# Side-chain changes in an antibody Fv against a DUF1330 protein

The target was a bacterial DUF1330 domain-containing protein.

Target sequence: MTIKVIGLIQLNDLEAFEEYRSQVGDTVSLYQGKILSRGSFNTFLWNELKCDSFSAFVELEFPDLEHSESWANSPEYQNLLAIRSKAMKLTLFSVSV

Starting Fv, with heavy (HC) and light (LC) chains each numbered sequentially: VH: QVQLVQSGAEVKKPGASVKVSCKAFGYTDNIPTLHWVRQAPGQGLEWVGWINTLTGDTNYAQKFQGRVTMTRDTSISTAYMELSRLRSDDTAVYYCARPGIGTVAFAIWGQGTMVTVSS VL: DIQMTQSPSSVSASVGDRVTIACRASESIIFYLNWYQQRPGKAPQLLIYAAILLHSGVPSRFSGSGSGTDFTLTINSLQPEDFATYYCQQDFMEPDTFGGGTKLEIK

Backbone model:
């Protein structure tokens, strides 16, 4: 029932990333989400899916799929896409837990 | 320019409570998060927690769980930190602080409120 | 909790000197490291955020470096107004934590 949203982040621009992270948390909260964890990439123990390298990850949680999709498509989050694109390359996906 | 102005110094006895206010003035950006940080005399800085002044959501450092309550009154642009069951080691200057534009770092600080706990 | 260790705890220096202050995190914080200056009796003021980015209005004689666990604040050509206490702070993971401070005194 709970939805986890995972972000794999390849950092490009530190100043843009700081600007992005200063605003993104508020957009998540507006849609009943929360940021559960963040981390640094260490190493691939296995990489059979051939994932590109990344530098950081983020884990979000939403009550259900509808909330997560509403957030991702929201005006509040969409307003950040320009600065996000400058800051990073991002793979963002959801899983049911 | 945003300014944070805090309430005046307080002297309290052990076991009492104190409520410190932090009022925002000037241009208001859309950054809703306000942090509280304290500093005991001659010591370093210690994070107490934050409040989102739009949603009322809070997060407290574990050390303060159960004793601290952060609230806000949006009609007067004011946030509050209340600390209960005061002990002598709660004697400190209490600061409110908030992020600046483009950073989560504490770019704007109140002037501080001295809280003295003594018998 | 991520512990922040500053060194030295104090340093004596003269106007015009170059000073470096170290900050070490107990685990990687990537670049989520801020530096603050606190003059006696005053609130802290932001100097540097994201390890290397200079806050608006801060003189260019201040610079930050480092990533991961080891960070440095450098003050080139000290001025009289630079005699203060300096704190590092991580904002990678809550609770935010500060270093113990470095007091910069006039020699």
């Amino acid at each position: 029932m709970t939805i986890k949203v995972i972000g794999l982040i390849q950092l490009n621009d530190l100043e843009a990333f700081e600007e992005y992270r200063s605003q993104v948390g508020d957009t998540v909260s507006l849609y009943q989400g929360k940021i559960l964890s963040r981390g640094s990439f260490n190493t691939f123990l296995w990489n059979e899916l051939k994932c590109d390298s990344f530098s950081a990850f983020v884990e979000l949680e939403f009550p259900d799929l509808e909330h997560s999709e509403s957030w991702a498509n929201s005006p509040e989050y969409q307003n950040l896409l320009a600065i996000r694109s400058k800051a990073m390359k991002l793979t963002l996906f959801s899983v049911s837990v | 320019q945003v300014q944070l102005v805090q309430s005046g110094a307080e002297v309290k006895k052990p076991g009492a409570s104190v409520k410190v206010s932090c009022k925002a003035f000037g241009y208001t950006d859309n950054i809703p998060t306000l942090h509280w940080v304290r500093q005991a005399p001659g010591q370093g800085l210690e994070w107490v927690g934050w409040i989102n002044t739009l949603t009322g959501d809070t997060n407290y450092a574990q050390k303060f769980q159960g004793r601290v309550t952060m609230t806000r009154d949006t009609s007067i642009s004011t946030a509050y930190m209340e600390l209960s069951r005061l002990r002598s080691d709660d004697t400190a200057v209490y600061y409110c602080a908030r992020p600046g534009i483009g950073t989560v770092a504490f770019a704007i600080w109140g002037q501080g409120t001295m809280v003295t706990v003594s018998s | 909790d991520i512990q922040m260790t500053q060194s030295p705890s104090s340093v004596s220096a003269s106007v015009g000197d170059r000073v470096t202050i170290a900050c070490r995190a107990s685990e990687s914080i990537i670049f989520y490291l801020n530096w603050y200056q606190q003059r006696p009796g005053k609130a802290p003021q932001l100097l540097i955020y994201a390890a290397i980015l200079l806050h608006s209005g801060v003189p260019s004689r201040f610079s930050g470096s480092g990533s991961g666990t080891d960070f440095t604040l450098t003050i080139n050509s000290l001025q009289p107004e630079d005699f203060a206490t300096y704190y590092c702070q991580q904002d990678f993971m809550e609770p935010d934590t500060f270093g113990g401070g470095t007091k910069l005194e006039i020699k």

All structures and binding effects described here were computed, not measured.

## 1. LC F92L

LC F92L, in CDR-L3, was predicted to be neutral, so the starting Fv remained the template for further changes. Phe92 had packed against target strand residues Arg38 and Gly39. Leucine kept the Arg38 packing and traded the Gly39 contact for a backbone hydrogen bond to Arg38, apparently an even exchange.

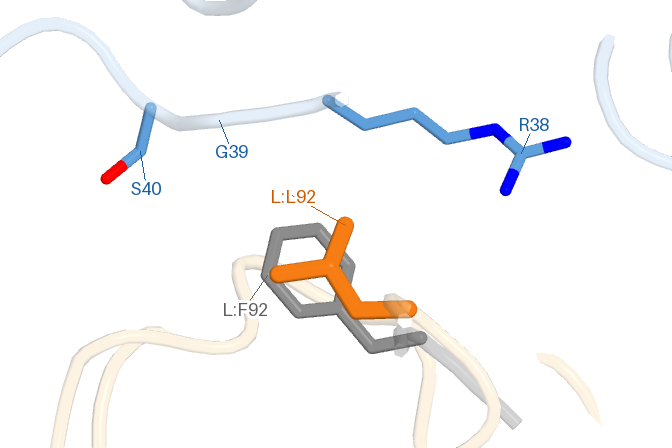
LC F92L beside target Arg38, Gly39 and Ser40, with the old side chain gray, the new one orange and target residues blue. These views use one predicted model apiece and draw its polar contacts as dashes; the discussion ignores those that don't recur across predictions.

## 2. HC P32N and G100T

Together, HC P32N in CDR-H1 and G100T in CDR-H3 were predicted to strengthen binding greatly, and this design became the template. Pro32 had only rested against target Asp26. Asn32 added backbone and side-chain hydrogen bonds to it, plausibly because asparagine offers donors that proline lacks. Thr100 merely grazed target Ser22, where glycine had made no steady contact.

Elsewhere, HC Asn52 gained a hydrogen bond to target Asp26, and HC Ile101 and LC Leu53 reached target Gln23 and Leu14, respectively. HC Thr103 lost its packing against target Glu18. Neither change was tested alone.

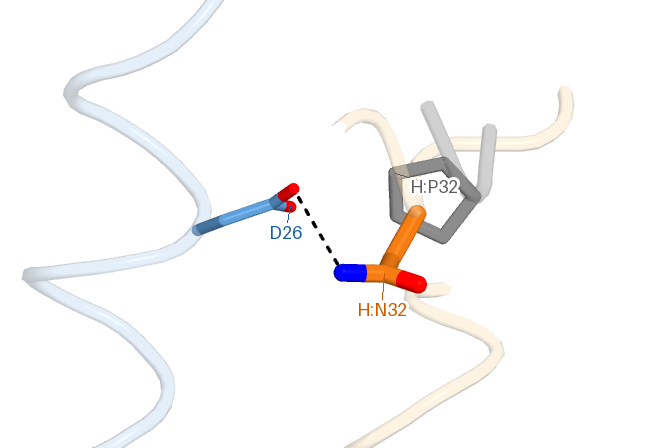
HC P32N beside target Asp26.

## 3. HC T33D and T100H

HC T33D in CDR-H1, paired with T100H, was predicted to be deleterious, and both were dropped. Thr33 had lightly touched target Asp26, and aspartate placed another negative charge close to it. His100, like threonine, only brushed target Ser22. Charge repulsion was therefore the likelier cause.

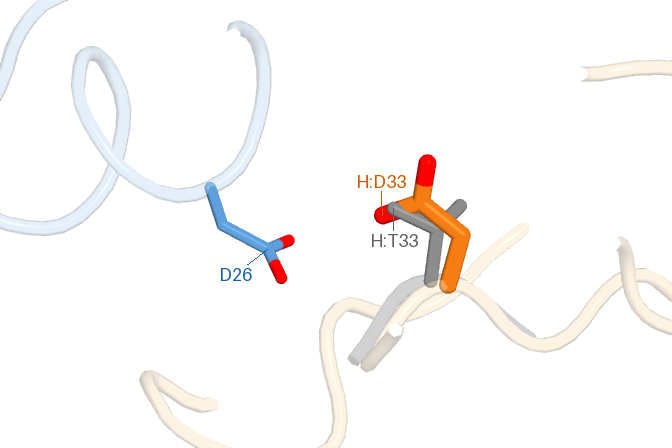
HC T33D beside target Asp26.

## 4. HC V104P

The CDR-H3 change HC V104P was predicted to be beneficial and joined the template. Valine had packed against target Arg21 and Ser22 and made a backbone hydrogen bond to Glu18. Proline, which has no backbone NH, gave up that bond but lay against all three helix residues.

HC Thr103 also lost its hydrogen bond to target Glu18, and HC Asn32 its packing against target Asp26. A closer fit or a stiffer loop may have outweighed these losses.

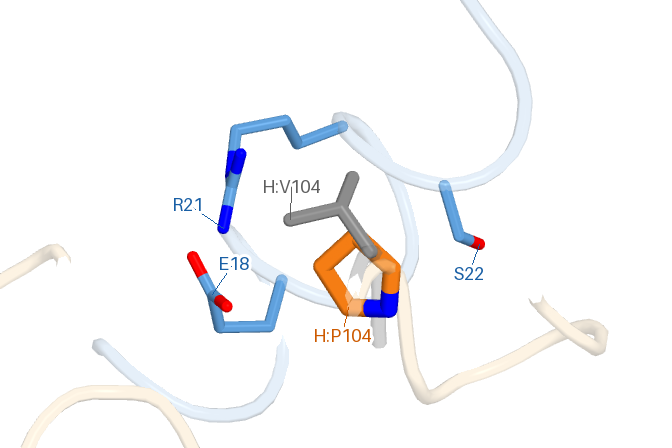
HC V104P with target Glu18, Arg21 and Ser22.

## 5. HC T55V

HC T55V, in CDR-H2, was predicted to strengthen binding and was carried forward. Threonine had contacted target Leu30, whereas valine covered both Ser29 and Leu30. Nearby, HC Asp57 gained a hydrogen bond to target Ser29. Replacing a hydroxyl with a methyl group preserved the branched shape and probably suited the nonpolar leucine better.

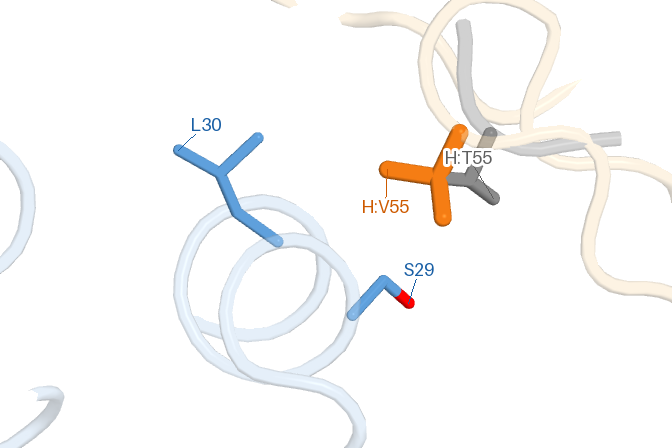
HC T55V with target Ser29 and Leu30.

## 6. HC N32H and LC I30M

Combining HC N32H with LC I30M in CDR-L1 was predicted to be beneficial, and both entered the template. HC His32 kept the backbone hydrogen bond to target Asp26 but lost the side-chain one. LC Ile30 had packed against target Gly39 and Ser40, while methionine retained only Ser40. These contacts did not explain the gain.

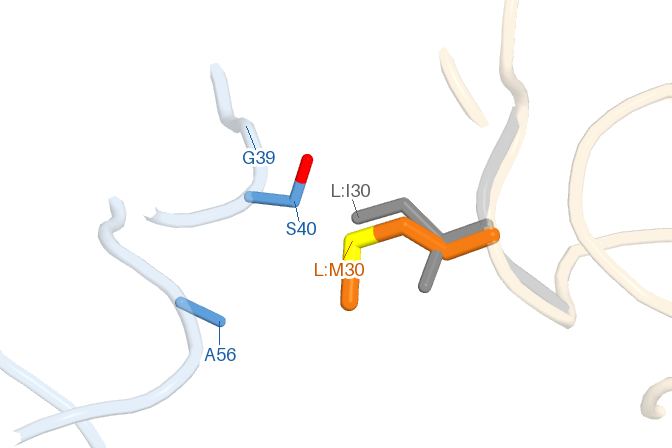
LC I30M with target Gly39, Ser40 and Ala56.

## 7. HC V55F and LC Y32N

HC V55F with LC Y32N, in CDR-L1, was predicted to weaken binding severely, so the template stood. HC Val55 had fitted against target Ser29 and Leu30. LC Tyr32 had lain against target Arg21 and Arg38 and hydrogen-bonded to the latter.

The new design could not be placed reliably on the target, leaving its contacts unknown. Crowding by phenylalanine, loss of the tyrosine ring, or both could have been responsible.

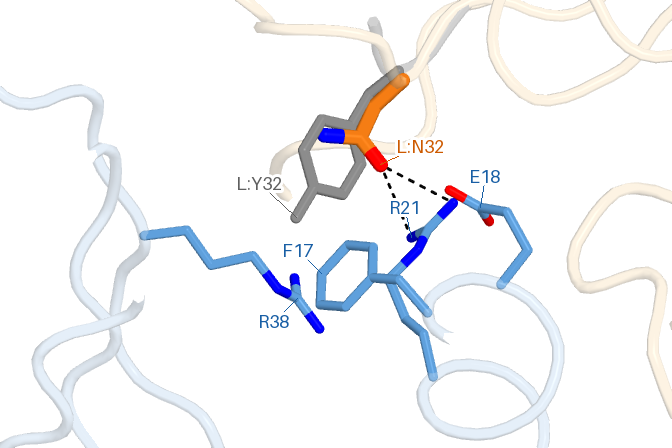
LC Y32N with target Phe17, Glu18, Arg21 and Arg38.

## 8. HC N30T and H32N

The CDR-H1 pair HC N30T and H32N was predicted to be neutral and was not kept. Position 30 stayed peripheral, with asparagine skimming target Asp26 and threonine skimming Gln23 and Asp26. Asn32 preserved histidine's backbone hydrogen bond to target Asp26, suggesting that the backbone mattered more here than the choice between these side chains.

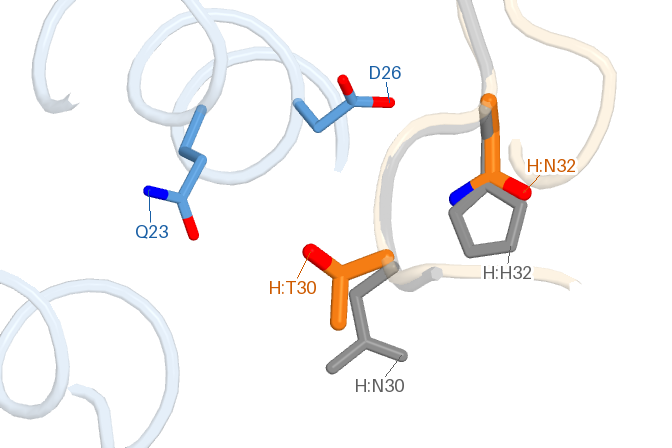
HC H32N and N30T with target Gln23 and Asp26.

## 9. HC V55T and P104V

Restoring two starting residues through HC V55T and P104V was predicted to be strongly deleterious, and the template was retained. Thr55 still touched target Leu30 but replaced packing against Ser29 with a hydrogen bond. Val104 likewise exchanged packing against target Glu18 for a backbone hydrogen bond.

Among other shifts, HC Thr33 gained a hydrogen bond to target Asp26, while LC Tyr32 lost its bond to target Arg38. In line with designs 4 and 5, nonpolar fit seemed worth more than hydrogen bonding at the changed positions.

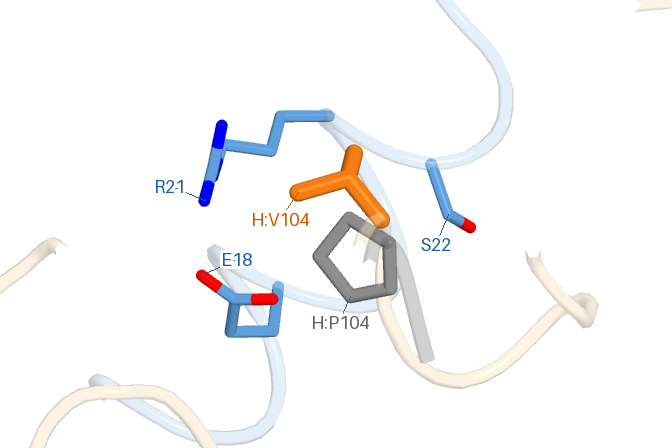
HC P104V with target Glu18, Arg21 and Ser22.

## 10. HC T100A

The predicted effect of HC T100A was neutral, and the template kept threonine. Both residues made only glancing contact with target Ser22, so the threonine hydroxyl probably contributed little.

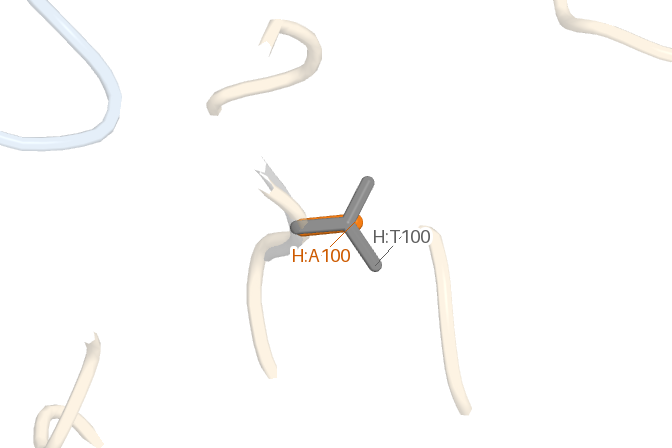
HC T100A, with no target residue close enough to be drawn.

## 11. HC H32P and D57N

HC H32P, together with D57N in CDR-H2, was predicted to weaken binding and was set aside. Proline packed against target Asp26 without histidine's backbone hydrogen bond. Asn57 scarcely reached target Ser29, to which aspartate had hydrogen-bonded.

Although HC Thr33 gained a bond to target Asp26, HC Asn52 lost its own, and both Asn52 and HC Val55 stopped packing against target Ser29. The outcome fitted a need for a backbone NH at position 32, but D57N may have contributed.

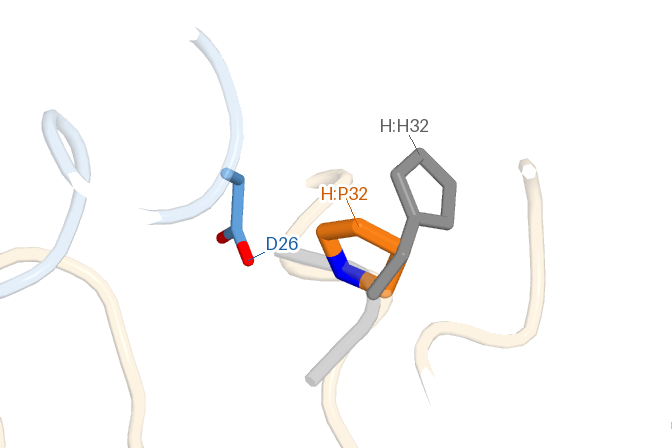
HC H32P beside target Asp26.

## 12. HC N52Q and D57Q

Lengthening two CDR-H2 side chains with HC N52Q and D57Q was predicted to be neutral, leaving the template unchanged. Gln52 reproduced asparagine's hydrogen bond to target Asp26 and its packing against Ser29. Gln57 kept the bond to target Ser29, packed against it, and also bonded to the backbone of target Gly33.

HC Thr33 and Leu54 gained contacts too, while HC Val55 lost touch with target Ser29. The cost of ordering longer side chains may have offset the gains.

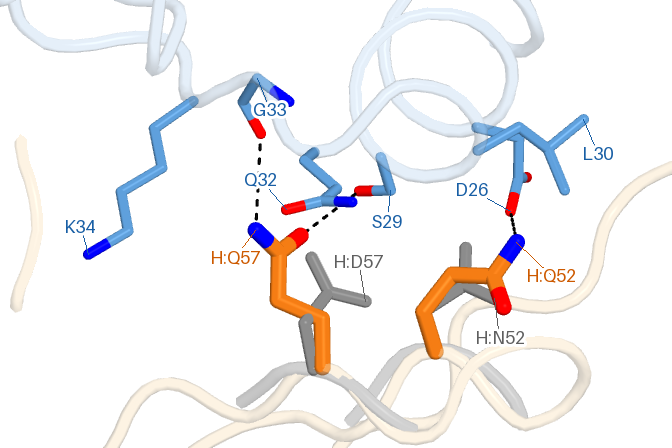
HC D57Q and N52Q with target Asp26, Ser29, Leu30 and Gly33.

## 13. HC N52I and T103S

HC N52I with T103S, in CDR-H3, was predicted to be deleterious, and neither was retained. Isoleucine could not replace asparagine's hydrogen bond and made little contact with target Asp26 or Ser29. Ser103 bonded to target Glu18, whereas threonine had only brushed Ser22.

HC Ile31 and His32 gained packing, but HC Asp57 and Gly102 lost hydrogen bonds to target Ser29 and Ser22, respectively. Disruption of the polar network around position 52 was a plausible cause, though not isolated.

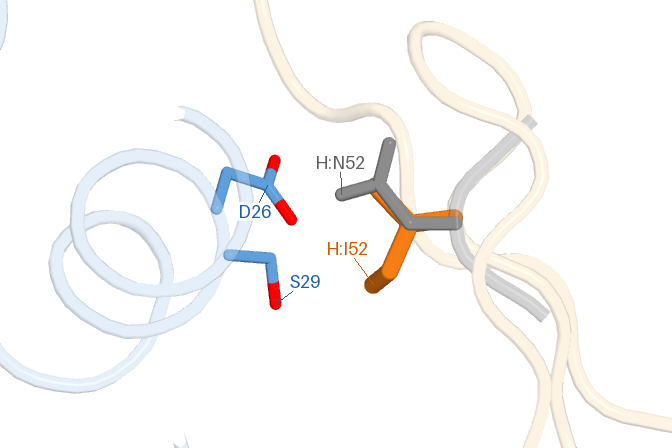
HC N52I with target Asp26 and Ser29.

## 14. HC N52K

HC N52K was predicted to be neutral and was not adopted. Lysine replaced the hydrogen bond to target Asp26 with a salt bridge and still packed against Ser29. HC Thr33 and Ile101 gained contacts, but HC Asp57 lost its bond to target Ser29. That loss, or the cost of stripping water from the charges, may have cancelled any benefit.

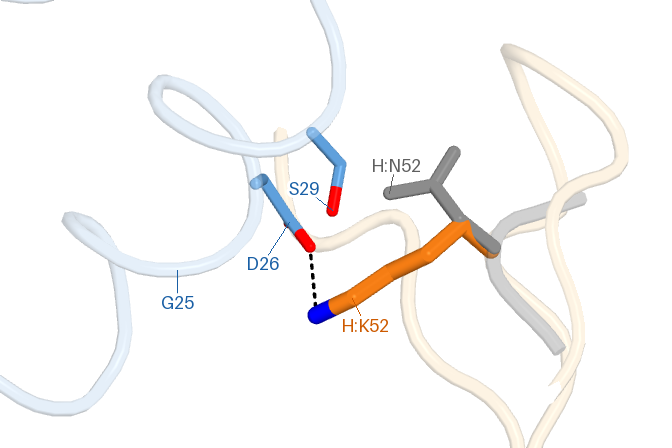
HC N52K with target Gly25, Asp26 and Ser29.

## 15. LC D91Y

In CDR-L3, LC D91Y was predicted to weaken binding greatly and was discarded. Asp91 had formed a salt bridge with target Arg21. Tyrosine instead packed against that arginine and hydrogen-bonded to target Glu18, while LC Tyr32 lost its bond to target Arg38. The bulky neutral ring apparently could not substitute for the charge pair.

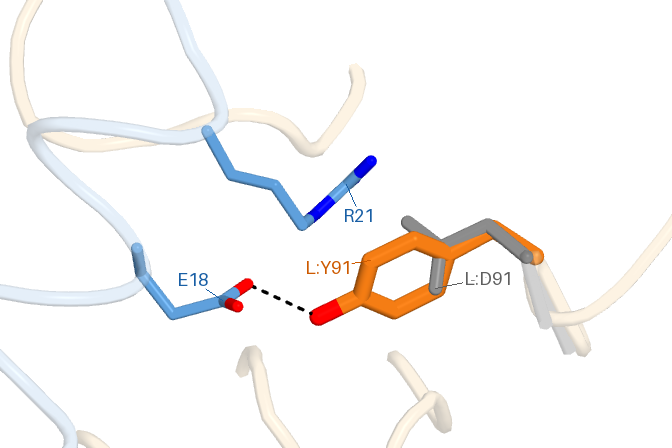
LC D91Y with target Glu18 and Arg21.

## The final design and what the predictions favored

Design 6 was the best overall and was predicted to bind far more strongly than the starting Fv. It carried HC P32H, T55V, G100T and V104P, plus LC I30M.

Final sequence: VH: QVQLVQSGAEVKKPGASVKVSCKAFGYTDNIHTLHWVRQAPGQGLEWVGWINTLVGDTNYAQKFQGRVTMTRDTSISTAYMELSRLRSDDTAVYYCARPTIGTPAFAIWGQGTMVTVSS VL: DIQMTQSPSSVSASVGDRVTIACRASESIMFYLNWYQQRPGKAPQLLIYAAILLHSGVPSRFSGSGSGTDFTLTINSLQPEDFATYYCQQDFMEPDTFGGGTKLEIK

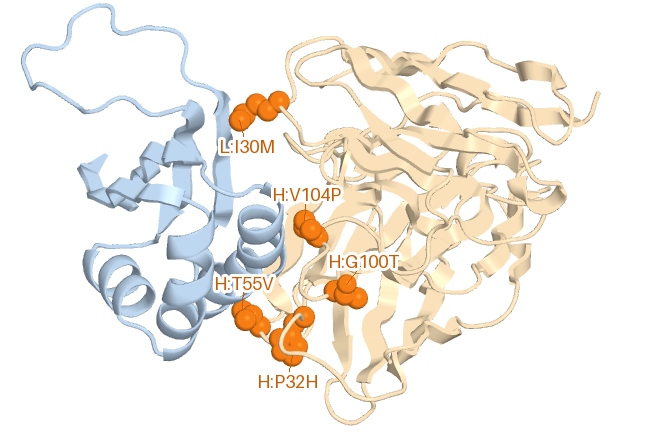
The final complex, with the target pale blue, the binder pale orange and side chains that differ from the start as orange spheres.

Along the target's helical surface, the predictions favored compact nonpolar residues: proline at HC 104 against Glu18, Arg21 and Ser22, and valine at HC 55 against Ser29 and Leu30. Near target Asp26, they favored a free backbone NH at HC 32 and a donor side chain at HC 52, where asparagine, glutamine and lysine all appeared acceptable.

On the light chain, they favored aspartate at LC 91 opposite target Arg21, and probably tyrosine at LC 32 against target Arg21 and Arg38. LC Phe31, Ala50, Ile52 and Leu53 covered the hydrophobic patch around target Leu14 but were never varied. LC 92 tolerated leucine, and HC 100 tolerated alanine.

The predictions argued against tyrosine at LC 91 and against trading packing for hydrogen bonds at HC 55 and 104. On the less certain evidence of paired changes, they also disfavored proline at HC 32, an acid at HC 33, isoleucine at HC 52, and a bulky HC 55 combined with a small LC 32.